Mutating a minibinder against a DUF4279 domain

The target is a DUF4279 domain-containing protein from Bacteroidota: MNYYRLYIDTKSEEIYNLVSEILQTEPTILDNRKVNGTKPSWCLAIDEKDEYIDYINLYLDLLEPKFSDLEKIGIDRNDITIWRVYEYQQQCSLEITPQEMRRLGNNNITLCIDCFEI

The starting binder has 94 residues: GIFADVEEFTDDDGNRQIRVVIRIEVPLDGDEDNYVIVERDVLFRVPPGNPNIVSRFLQLLGMLLERAEREGNDDVDEVFDEIERRLRAFLASQ

A model of the two together, with the target as the first chain:
């Protein structure tokens, strides 16, 4: 099973709400996220079911037209992370294509991957 | 269950460090007696080579604890809050 997260580290509830407005997307509510002297975590979650999800391009399609607006409210590329978590059986094999690597690099967006066997 | 441990220490070279261990029992096929252990054992050094390392770890921790909560574990928010508090206090003390 794979599940994907787009995280945007926000410094306040005001910025959190502005990110939703700029991206025209409601965040996924995760009950372990707090605004108590820590940065609130804006998150858009995608859980893979039966078919591959093109998460890198989906998340970048959302972000690319809006980077300038995000920068205006203080969100820089270091605040943005794309995650893949892979719960695998027997073998963990991952492919990241040259197109995906170039697109991540050209946009200066970090991809993080964690894997564990179940 | 969920096990969490946070240890602050000074290594043999005099460098302050903090170690975080999280261990989560993930039931297989809904059987509480048939589980796998997902463990992360992470050492944070001062100064960190990657300034984002704590944020990245907290994102991963949140995802693992969300996984544990779906399997019936109750104390995920308390574990997350305590680990975050300890990590941020450690880095601020530098």
């Amino acid at each position: 099973m794979n599940y994907y997260r787009l995280y945007i580290d926000t410094k306040s509830e005001e910025i959190y709400n502005l990110v939703s407005e700029i991206l025209q997307t409601e965040p996924t509510i995760l009950d372990n996220r707090k605004v108590n002297g820590t940065k609130p975590s804006w998150c858009l979650a995608i859980d893979e079911k039966d078919e591959y999800i093109d998460y890198i391009n989906l998340y970048l399609d959302l972000l690319e037209p809006k980077f300038s607006d995000l920068e205006k409210i203080g969100i820089d590329r270091n605040d943005i992370t794309i995650w893949r978590v892979y719960e695998y059986q027997q073998q963990c094999s991952l492919e990241i294509t040259p197109q995906e690597m170039r697109r991540l690099g050209n946009n200066n967006i970090t991809l993080c991957i964690d894997c564990f066997e179940i | 269950g969920i096990f969490a441990d946070v240890e602050e220490f000074t290594d043999d070279d005099g460098n302050r460090q903090i170690r975080v261990v999280i261990r989560i029992e993930v039931p297989l096929d809904g059987d509480e007696d048939n589980y796998v252990i997902v463990e992360r054992d992470v050492l944070f050094r001062v100064p960190p080579g990657n300034p984002n390392i704590v944020s990245r770890f907290l994102q991963l921790l949140g995802m693992l604890l969300e996984r544990a909560e779906r399997e019936g574990n109750d104390d995920v928010d308390e574990v997350f809050d305590e680990i975050e508090r300890r990590l941020r206090a450690f880095l601020a003390s530098q």

The site is a sheet face where the target's Tyr7, Trp83, Val85 and Phe116 lie among charged residues, including Arg5, Glu87 and Asp114. The starting binder covers it mainly with its first helix and third strand. All structures and binding effects here are computed, and none has been checked by experiment. Each mutant is made from the best binder so far, the incumbent, and compared with it.

1. What does Glu69→Asp do in the first helix? The modelled interaction gets stronger. Glu69 has no steady partner, whereas the shorter Asp forms a salt bridge with the target's Lys34. The binder shifts, giving up third-strand contacts with the target's Asp114, Phe116 and Ile118, while its first strand gains backbone hydrogen bonds to Lys34 and Asn36. That strand pairing may matter as much as the salt bridge. This mutant becomes the incumbent.

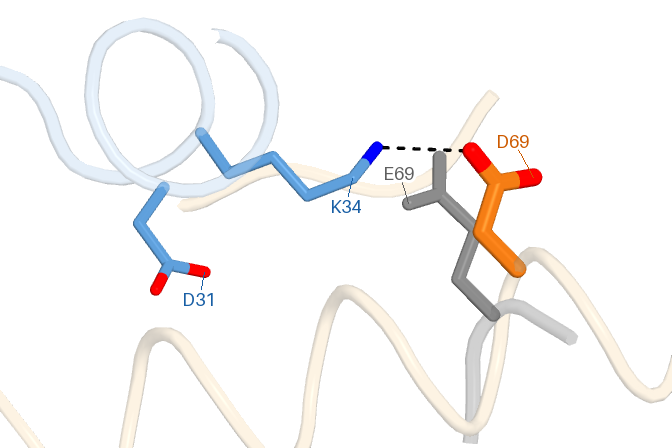
Glu69→Asp near the target's Asp31 and Lys34, with the old side chain gray, the new one orange and target residues blue. These views use one predicted model apiece and draw its polar contacts as dashes; the text counts only contacts that most of the models share.

2. How does Ser55→Asp/Arg86→Lys, one mutation in each helix, fare? Predicted affinity decreases. Ser55 hydrogen-bonds to the target's Asp9, so Asp55 puts like charges together. Lys86 keeps neither the arginine's salt bridges to the target's Glu87 and Asp114 nor its packing on Phe116. The binder also shifts and loses first-strand hydrogen bonds. Either mutation could be responsible, and neither is kept.

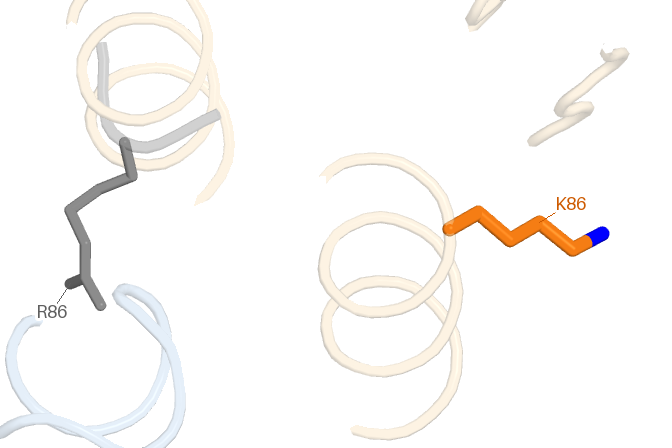
Arg86→Lys, with the old binder laid onto the new pose and no target residue near enough to draw.

3. What follows from Ile2→Glu/Arg86→Tyr? Predicted affinity is essentially unchanged, so the incumbent stays. Position 2 bonds to the target's Lys34 through its backbone, which Glu does equally well. Tyr86 still lies against the target's Phe116 but cannot form salt bridges, and the binder's Asp69 loses its own. These charge pairs seem dispensable here, perhaps offset by the binder's Arg67 settling onto Phe116.

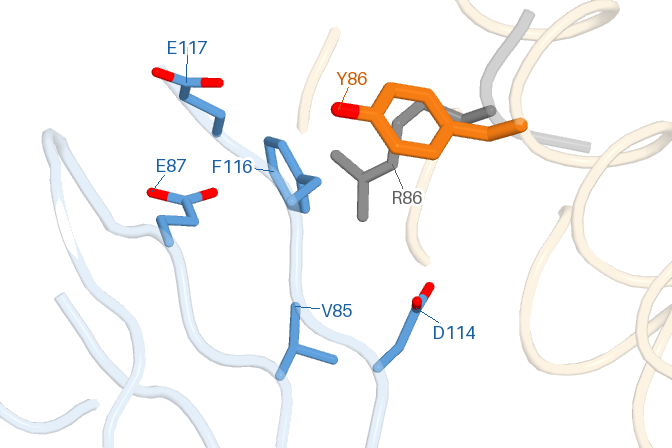
Arg86→Tyr beside the target's Glu87, Asp114 and Phe116.

4. What if the pair is Gln59→Ile/Arg86→Tyr? This mutant is predicted to bind more weakly and is dropped. Gln59, in the first helix, packs against the target's Tyr7 and Trp83 and hydrogen-bonds to both and to Asp9. Ile retains only the packing. Since Tyr86 is tolerated in mutant 3, the missing hydrogen bonds are the likelier cause.

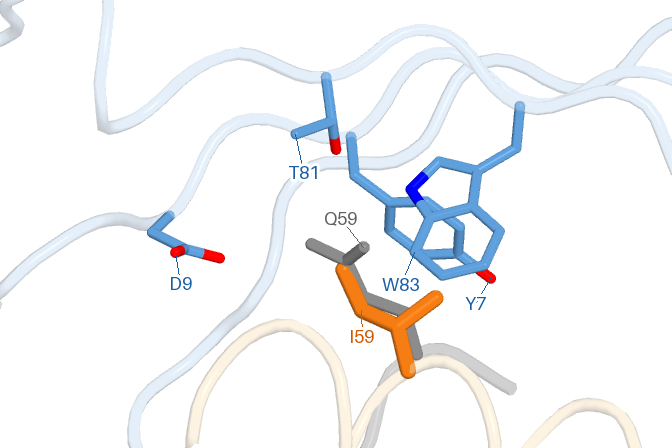
Gln59→Ile among the target's Tyr7, Asp9 and Trp83.

5. Where does Ile2→Leu/Leu60→Pro lead? The modelled interaction gets much weaker, and the incumbent stands. Leu2 loses the backbone bond to the target's Lys34. Pro60 makes more contact with the target's Trp83 than Leu does, but proline lacks the amide hydrogen that a helix needs. Distortion of the first helix is plausible, and the binder's Arg56 does lose contacts with the target's Thr81 and Trp83.

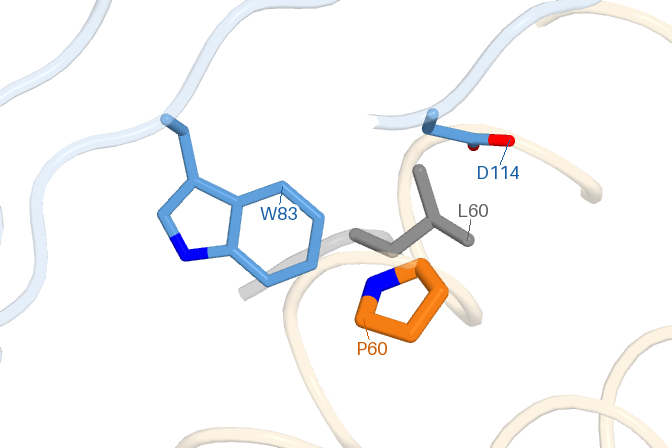
Leu60→Pro near the target's Trp83 and Asp114.

6. What is the effect of Gln59→Arg/Arg86→Lys? Predicted affinity decreases sharply, and both mutations are discarded. Arg59 stays against the target's Tyr7 and Trp83 and gains a salt bridge to Asp9 and a hydrogen bond to Ser41. However, the glutamine's bonds to the two aromatic residues disappear, the binder's Arg56 leaves the target's Thr81, and Lys86 has no steady partner. The new salt bridge apparently cannot cover these losses.

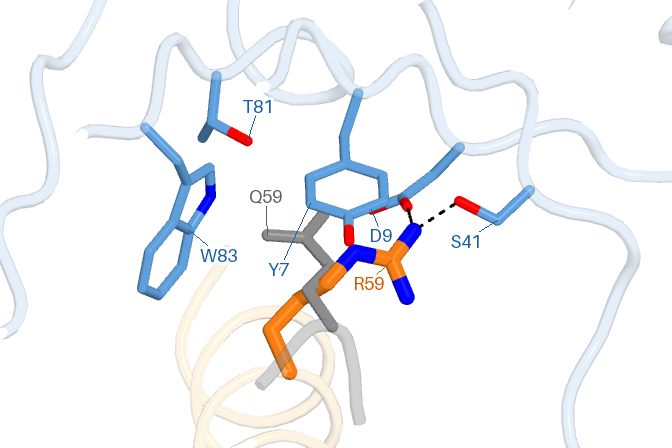
Gln59→Arg with the target's Tyr7, Asp9, Ser41 and Trp83.

7. How do two first-helix mutations, Leu60→Ile/Arg67→Asp, turn out? The mutant is predicted to bind far more weakly and is set aside. No reliable bound arrangement emerges, so any explanation is tentative. Asp67 would put a negative charge where Arg pairs with the target's Glu87, and the branched Ile suits a helix less well than Leu.

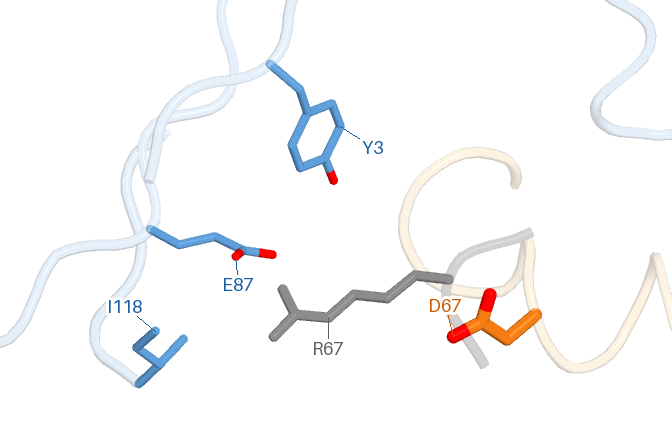
Arg67→Asp near the target's Tyr3, Glu87 and Ile118.

8. What happens with Arg56→Val/Arg86→Lys? The modelled interaction holds about level, leaving the incumbent in place. Val56, in the first helix, loses the target's Thr81 but still packs against Trp83 and Cys112, while Lys86 only grazes Phe116. New bonds from the binder's Asn52 and Arg67 to the target's Thr110 and Asp114, respectively, may compensate. Lys86 is therefore unlikely to explain mutants 2 and 6 by itself.

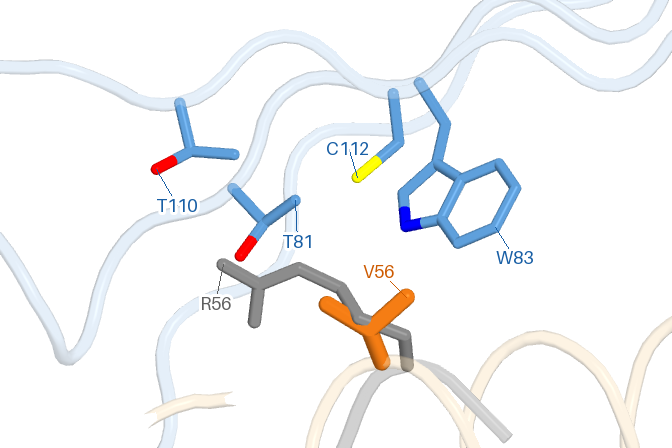
Arg56→Val facing the target's Thr81, Trp83 and Cys112.

9. What about two methionines, Gln59→Met/Arg86→Met? Predicted affinity decreases, so neither is retained. Met59 rests on the target's Tyr7, Thr81 and Trp83, and Met86 on Phe116, but the hydrogen bonds and salt bridges at these positions are gone. As with Ile59, nonpolar contact seems an incomplete substitute for glutamine.

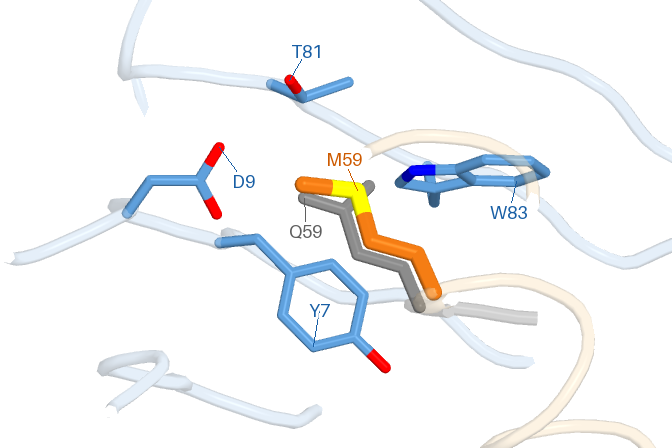
Gln59→Met beside the target's Tyr7, Asp9, Thr81 and Trp83.

10. And Gln59→Met/Arg86→Tyr? The modelled interaction gets much weaker, and the incumbent remains. Met59 again packs without hydrogen bonds, Tyr86 touches the target's Phe116, and the binder's Arg56 loses its bond to Thr81. Only position 86 differs from mutant 9, so Tyr suits this combination less than Met, although their similar contacts do not show why.

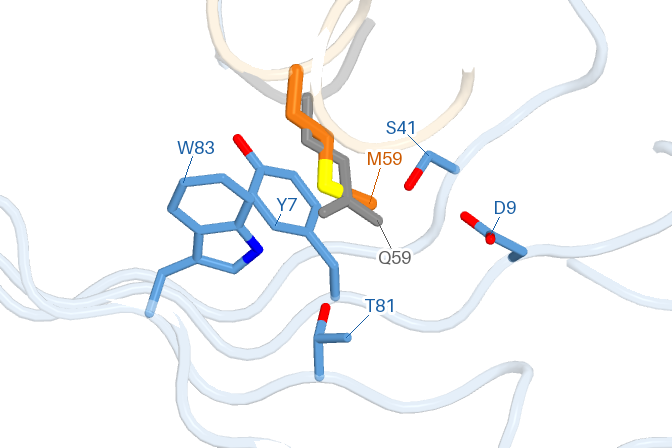
Gln59→Met near the target's Tyr7, Asp9, Ser41 and Trp83.

11. What does Leu58→Asp/Arg86→Phe bring? This mutant is predicted to bind more tightly and becomes the incumbent. Leu58, in the first helix, only brushes the target's Val35 and Thr38, whereas Asp58 makes a salt bridge and a backbone hydrogen bond with Arg33. Phe86 gives up the salt bridges and keeps the packing on the target's Phe116. The binder's first strand also slides, pairing Ala4 with the target's Asn32 and Val6 with Lys34. The gain cannot be assigned to one mutation.

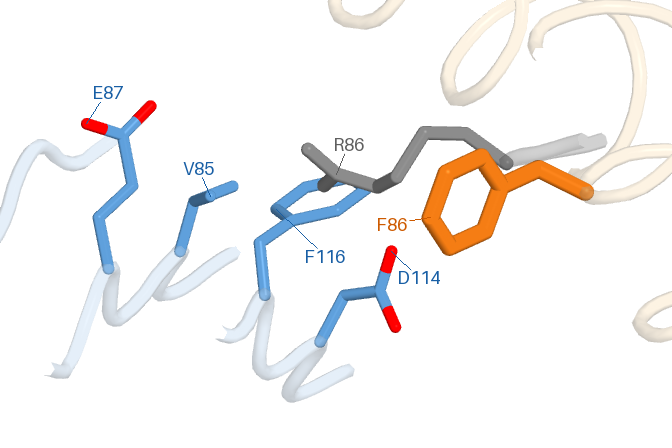
Arg86→Phe among the target's Val85, Glu87, Asp114 and Phe116.

12. How do the strand mutations Glu8→Leu/Val36→Glu compare? Predicted affinity increases, and both are carried forward. Leu8, in the first strand, preserves the backbone bond to the target's Asn36 and adds nonpolar packing on Val35 and Asn36. The binder's position 36 has no steady contact before or after. Leu8 is thus the likelier contributor, though it is not tested alone.

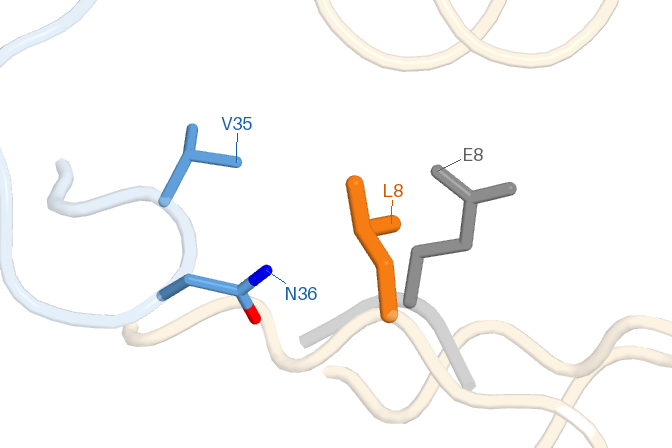
Glu8→Leu next to the target's Val35 and Asn36.

13. What results from Arg56→His/Phe86→Arg? The modelled interaction gets far weaker, so the incumbent is kept. His56 maintains the bond to the target's Thr81 and adds packing on Trp83 and Cys112, while Arg86 recovers its salt bridges to Glu87 and Asp114. The cost may lie in the first strand, where the binder's Leu8 loses its packing and Ala4 its bond to the target's Asn32.

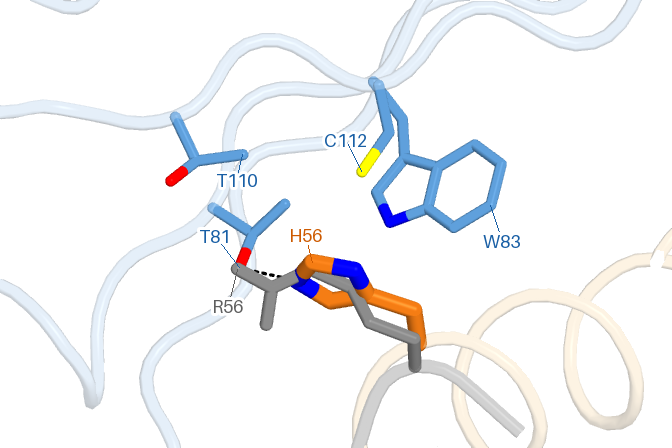
Arg56→His with the target's Thr81, Trp83 and Cys112.

14. How does Asn52→Glu/Arg56→His perform in the first helix? It is predicted to bind more weakly and is not adopted. Glu52 makes fuller contact with the target's Asn78, and His56 holds Thr81 while reaching Cys112. The contacts do not explain the decline. One possibility is charge, since both mutations make the binder more negative near the target's Asp9.

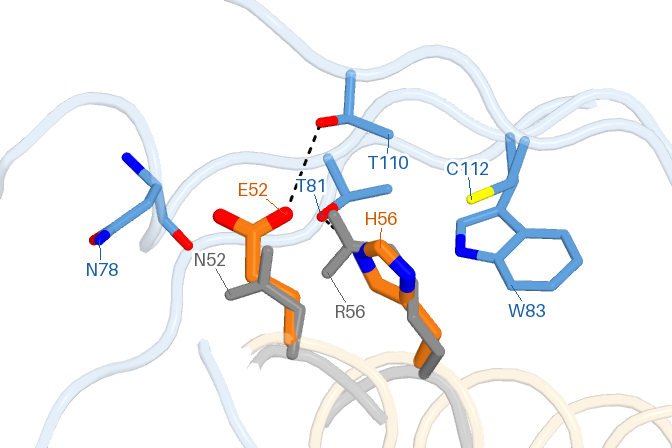
Asn52→Glu/Arg56→His near the target's Asn78, Thr81 and Cys112.

15. What comes of Glu7→Gln/Phe86→Arg? Predicted affinity decreases, and the incumbent stays. The binder's Glu7 only grazes the target's Asn36, and Gln7 has no steady contact. Arg86 again pairs with the target's Glu87 and Asp114 and touches Phe116. With little changing at position 7, this suggests that Phe serves better at 86 in this pose, perhaps because burying charged groups costs them their water.

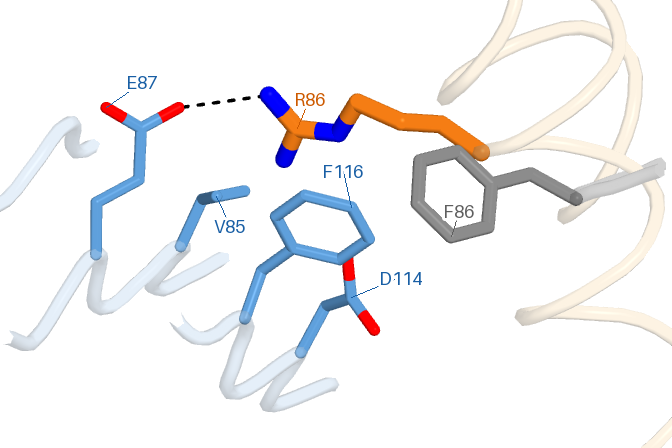
Phe86→Arg facing the target's Glu87, Asp114 and Phe116.

16. What does Arg56→Tyr/Asp58→Ser do? The mutant is predicted to bind much more weakly and is discarded. Tyr56 packs on the target's Thr81 and Cys112 without a hydrogen bond, and the uncharged Ser58 loses both links to Arg33. The first strand slips back toward its earlier pairing. Together with mutant 11, this suggests that Asp58 holds the newer alignment, though Tyr56 may share the blame.

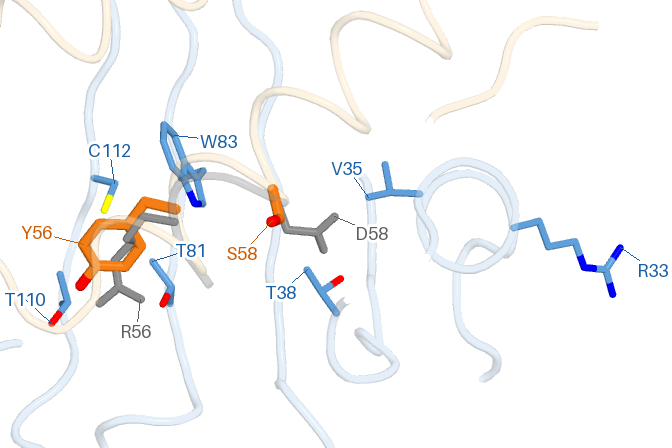
Arg56→Tyr/Asp58→Ser with the target's Arg33, Val35, Thr81 and Cys112.

17. What is the outcome of Arg56→His/Leu60→Lys? Predicted affinity decreases steeply, and neither mutation is kept. His56 again bonds to the target's Thr81. Lys60 turns the leucine's light contact with the target's Trp83 and Asp114 into packing and a salt bridge. Yet the binder's Leu8 loses its hold on the target's Val35 and Asn36, which, as in mutant 13, may outweigh the local gains.

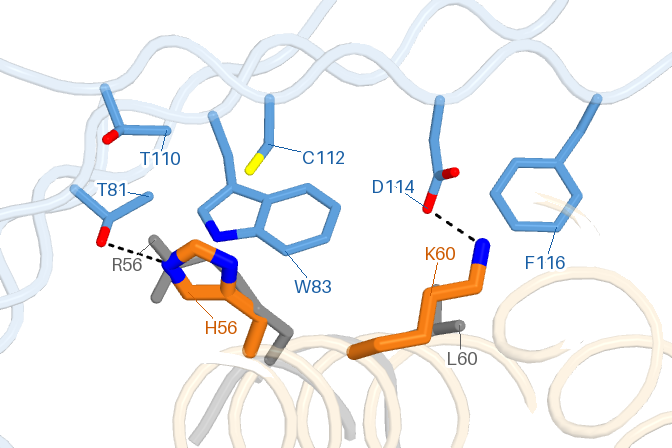
Arg56→His/Leu60→Lys beside the target's Thr81, Trp83, Cys112 and Asp114.

18. How does Arg56→Val/Glu66→Asn fare? The modelled interaction gets much weaker, and the incumbent stands. Val56 exchanges the target's Thr81 for Trp83 and Cys112. Asn66, in the first helix, gives up the salt bridge to the target's Arg5 and bonds to the backbone of Leu30, while the binder's Gly62 loses its bond to the target's Asn32. Val56 is tolerated in mutant 8, which points toward Asn66, although the pose has since changed.

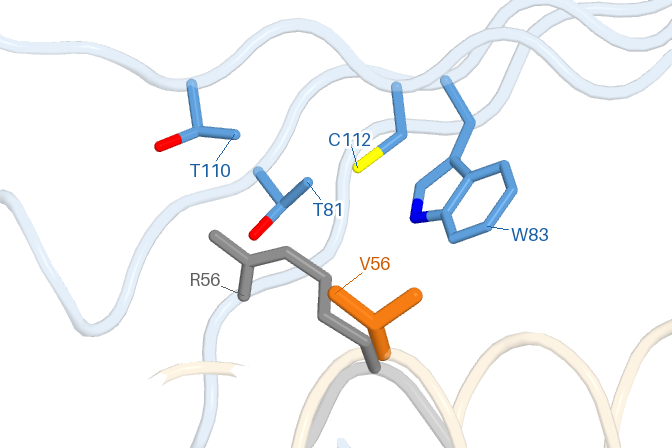
Arg56→Val near the target's Thr81, Trp83 and Cys112.

The best design is mutant 12, which carries Glu8→Leu/Val36→Glu/Leu58→Asp/Glu69→Asp/Arg86→Phe. Its interface is modelled with confidence, and it is predicted to bind far more tightly than the starting binder.

Its sequence is: GIFADVELFTDDDGNRQIRVVIRIEVPLDGDEDNYEIVERDVLFRVPPGNPNIVSRFDQLLGMLLERADREGNDDVDEVFDEIERFLRAFLASQ

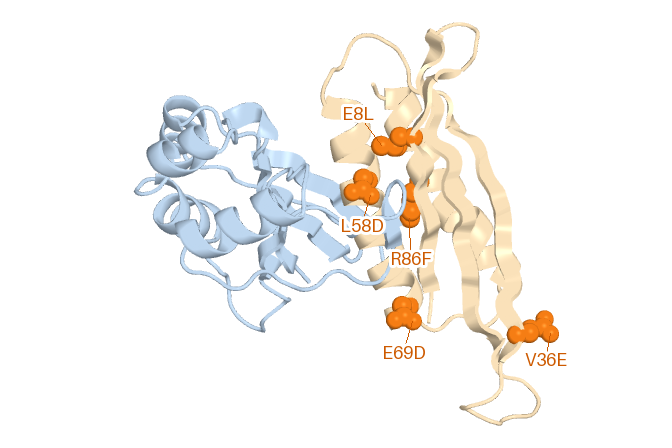
The final complex, with the target pale blue, the binder pale orange and the side chains that differ from the start as orange spheres.

The predictions favor a binder that lays a helix across the sheet and pairs a strand with the target's Asn32 to Asn36. That strand bonds through the backbone at binder positions 4, 6 and 8, with a nonpolar Leu8 against the target's Val35. Asp69 first brings the pairing about, although it has no steady target contact in the final design.

Along the helix, the preferred binder residues are an acidic Asp58 for the target's Arg33, an acidic Glu66 for Arg5, and Gln59, which both packs on and hydrogen-bonds to Trp83. The binder's Ser55 and Arg56 supply hydrogen bonds to the target's Asp9 and Thr81, and its Met63 covers Trp83 and Val85. Around the target's Phe116, the models favor packing by the binder's Leu64, Arg67 and aromatic Phe86, with Arg70 answering the target's Glu87.

Most of this evidence comes from paired mutations, but it argues against replacing Gln59, putting His at 56 or proline in the helix, and placing acids opposite the target's Asp9 or Glu87. An added salt bridge is no assurance of tighter predicted binding, especially when the strand contacts loosen.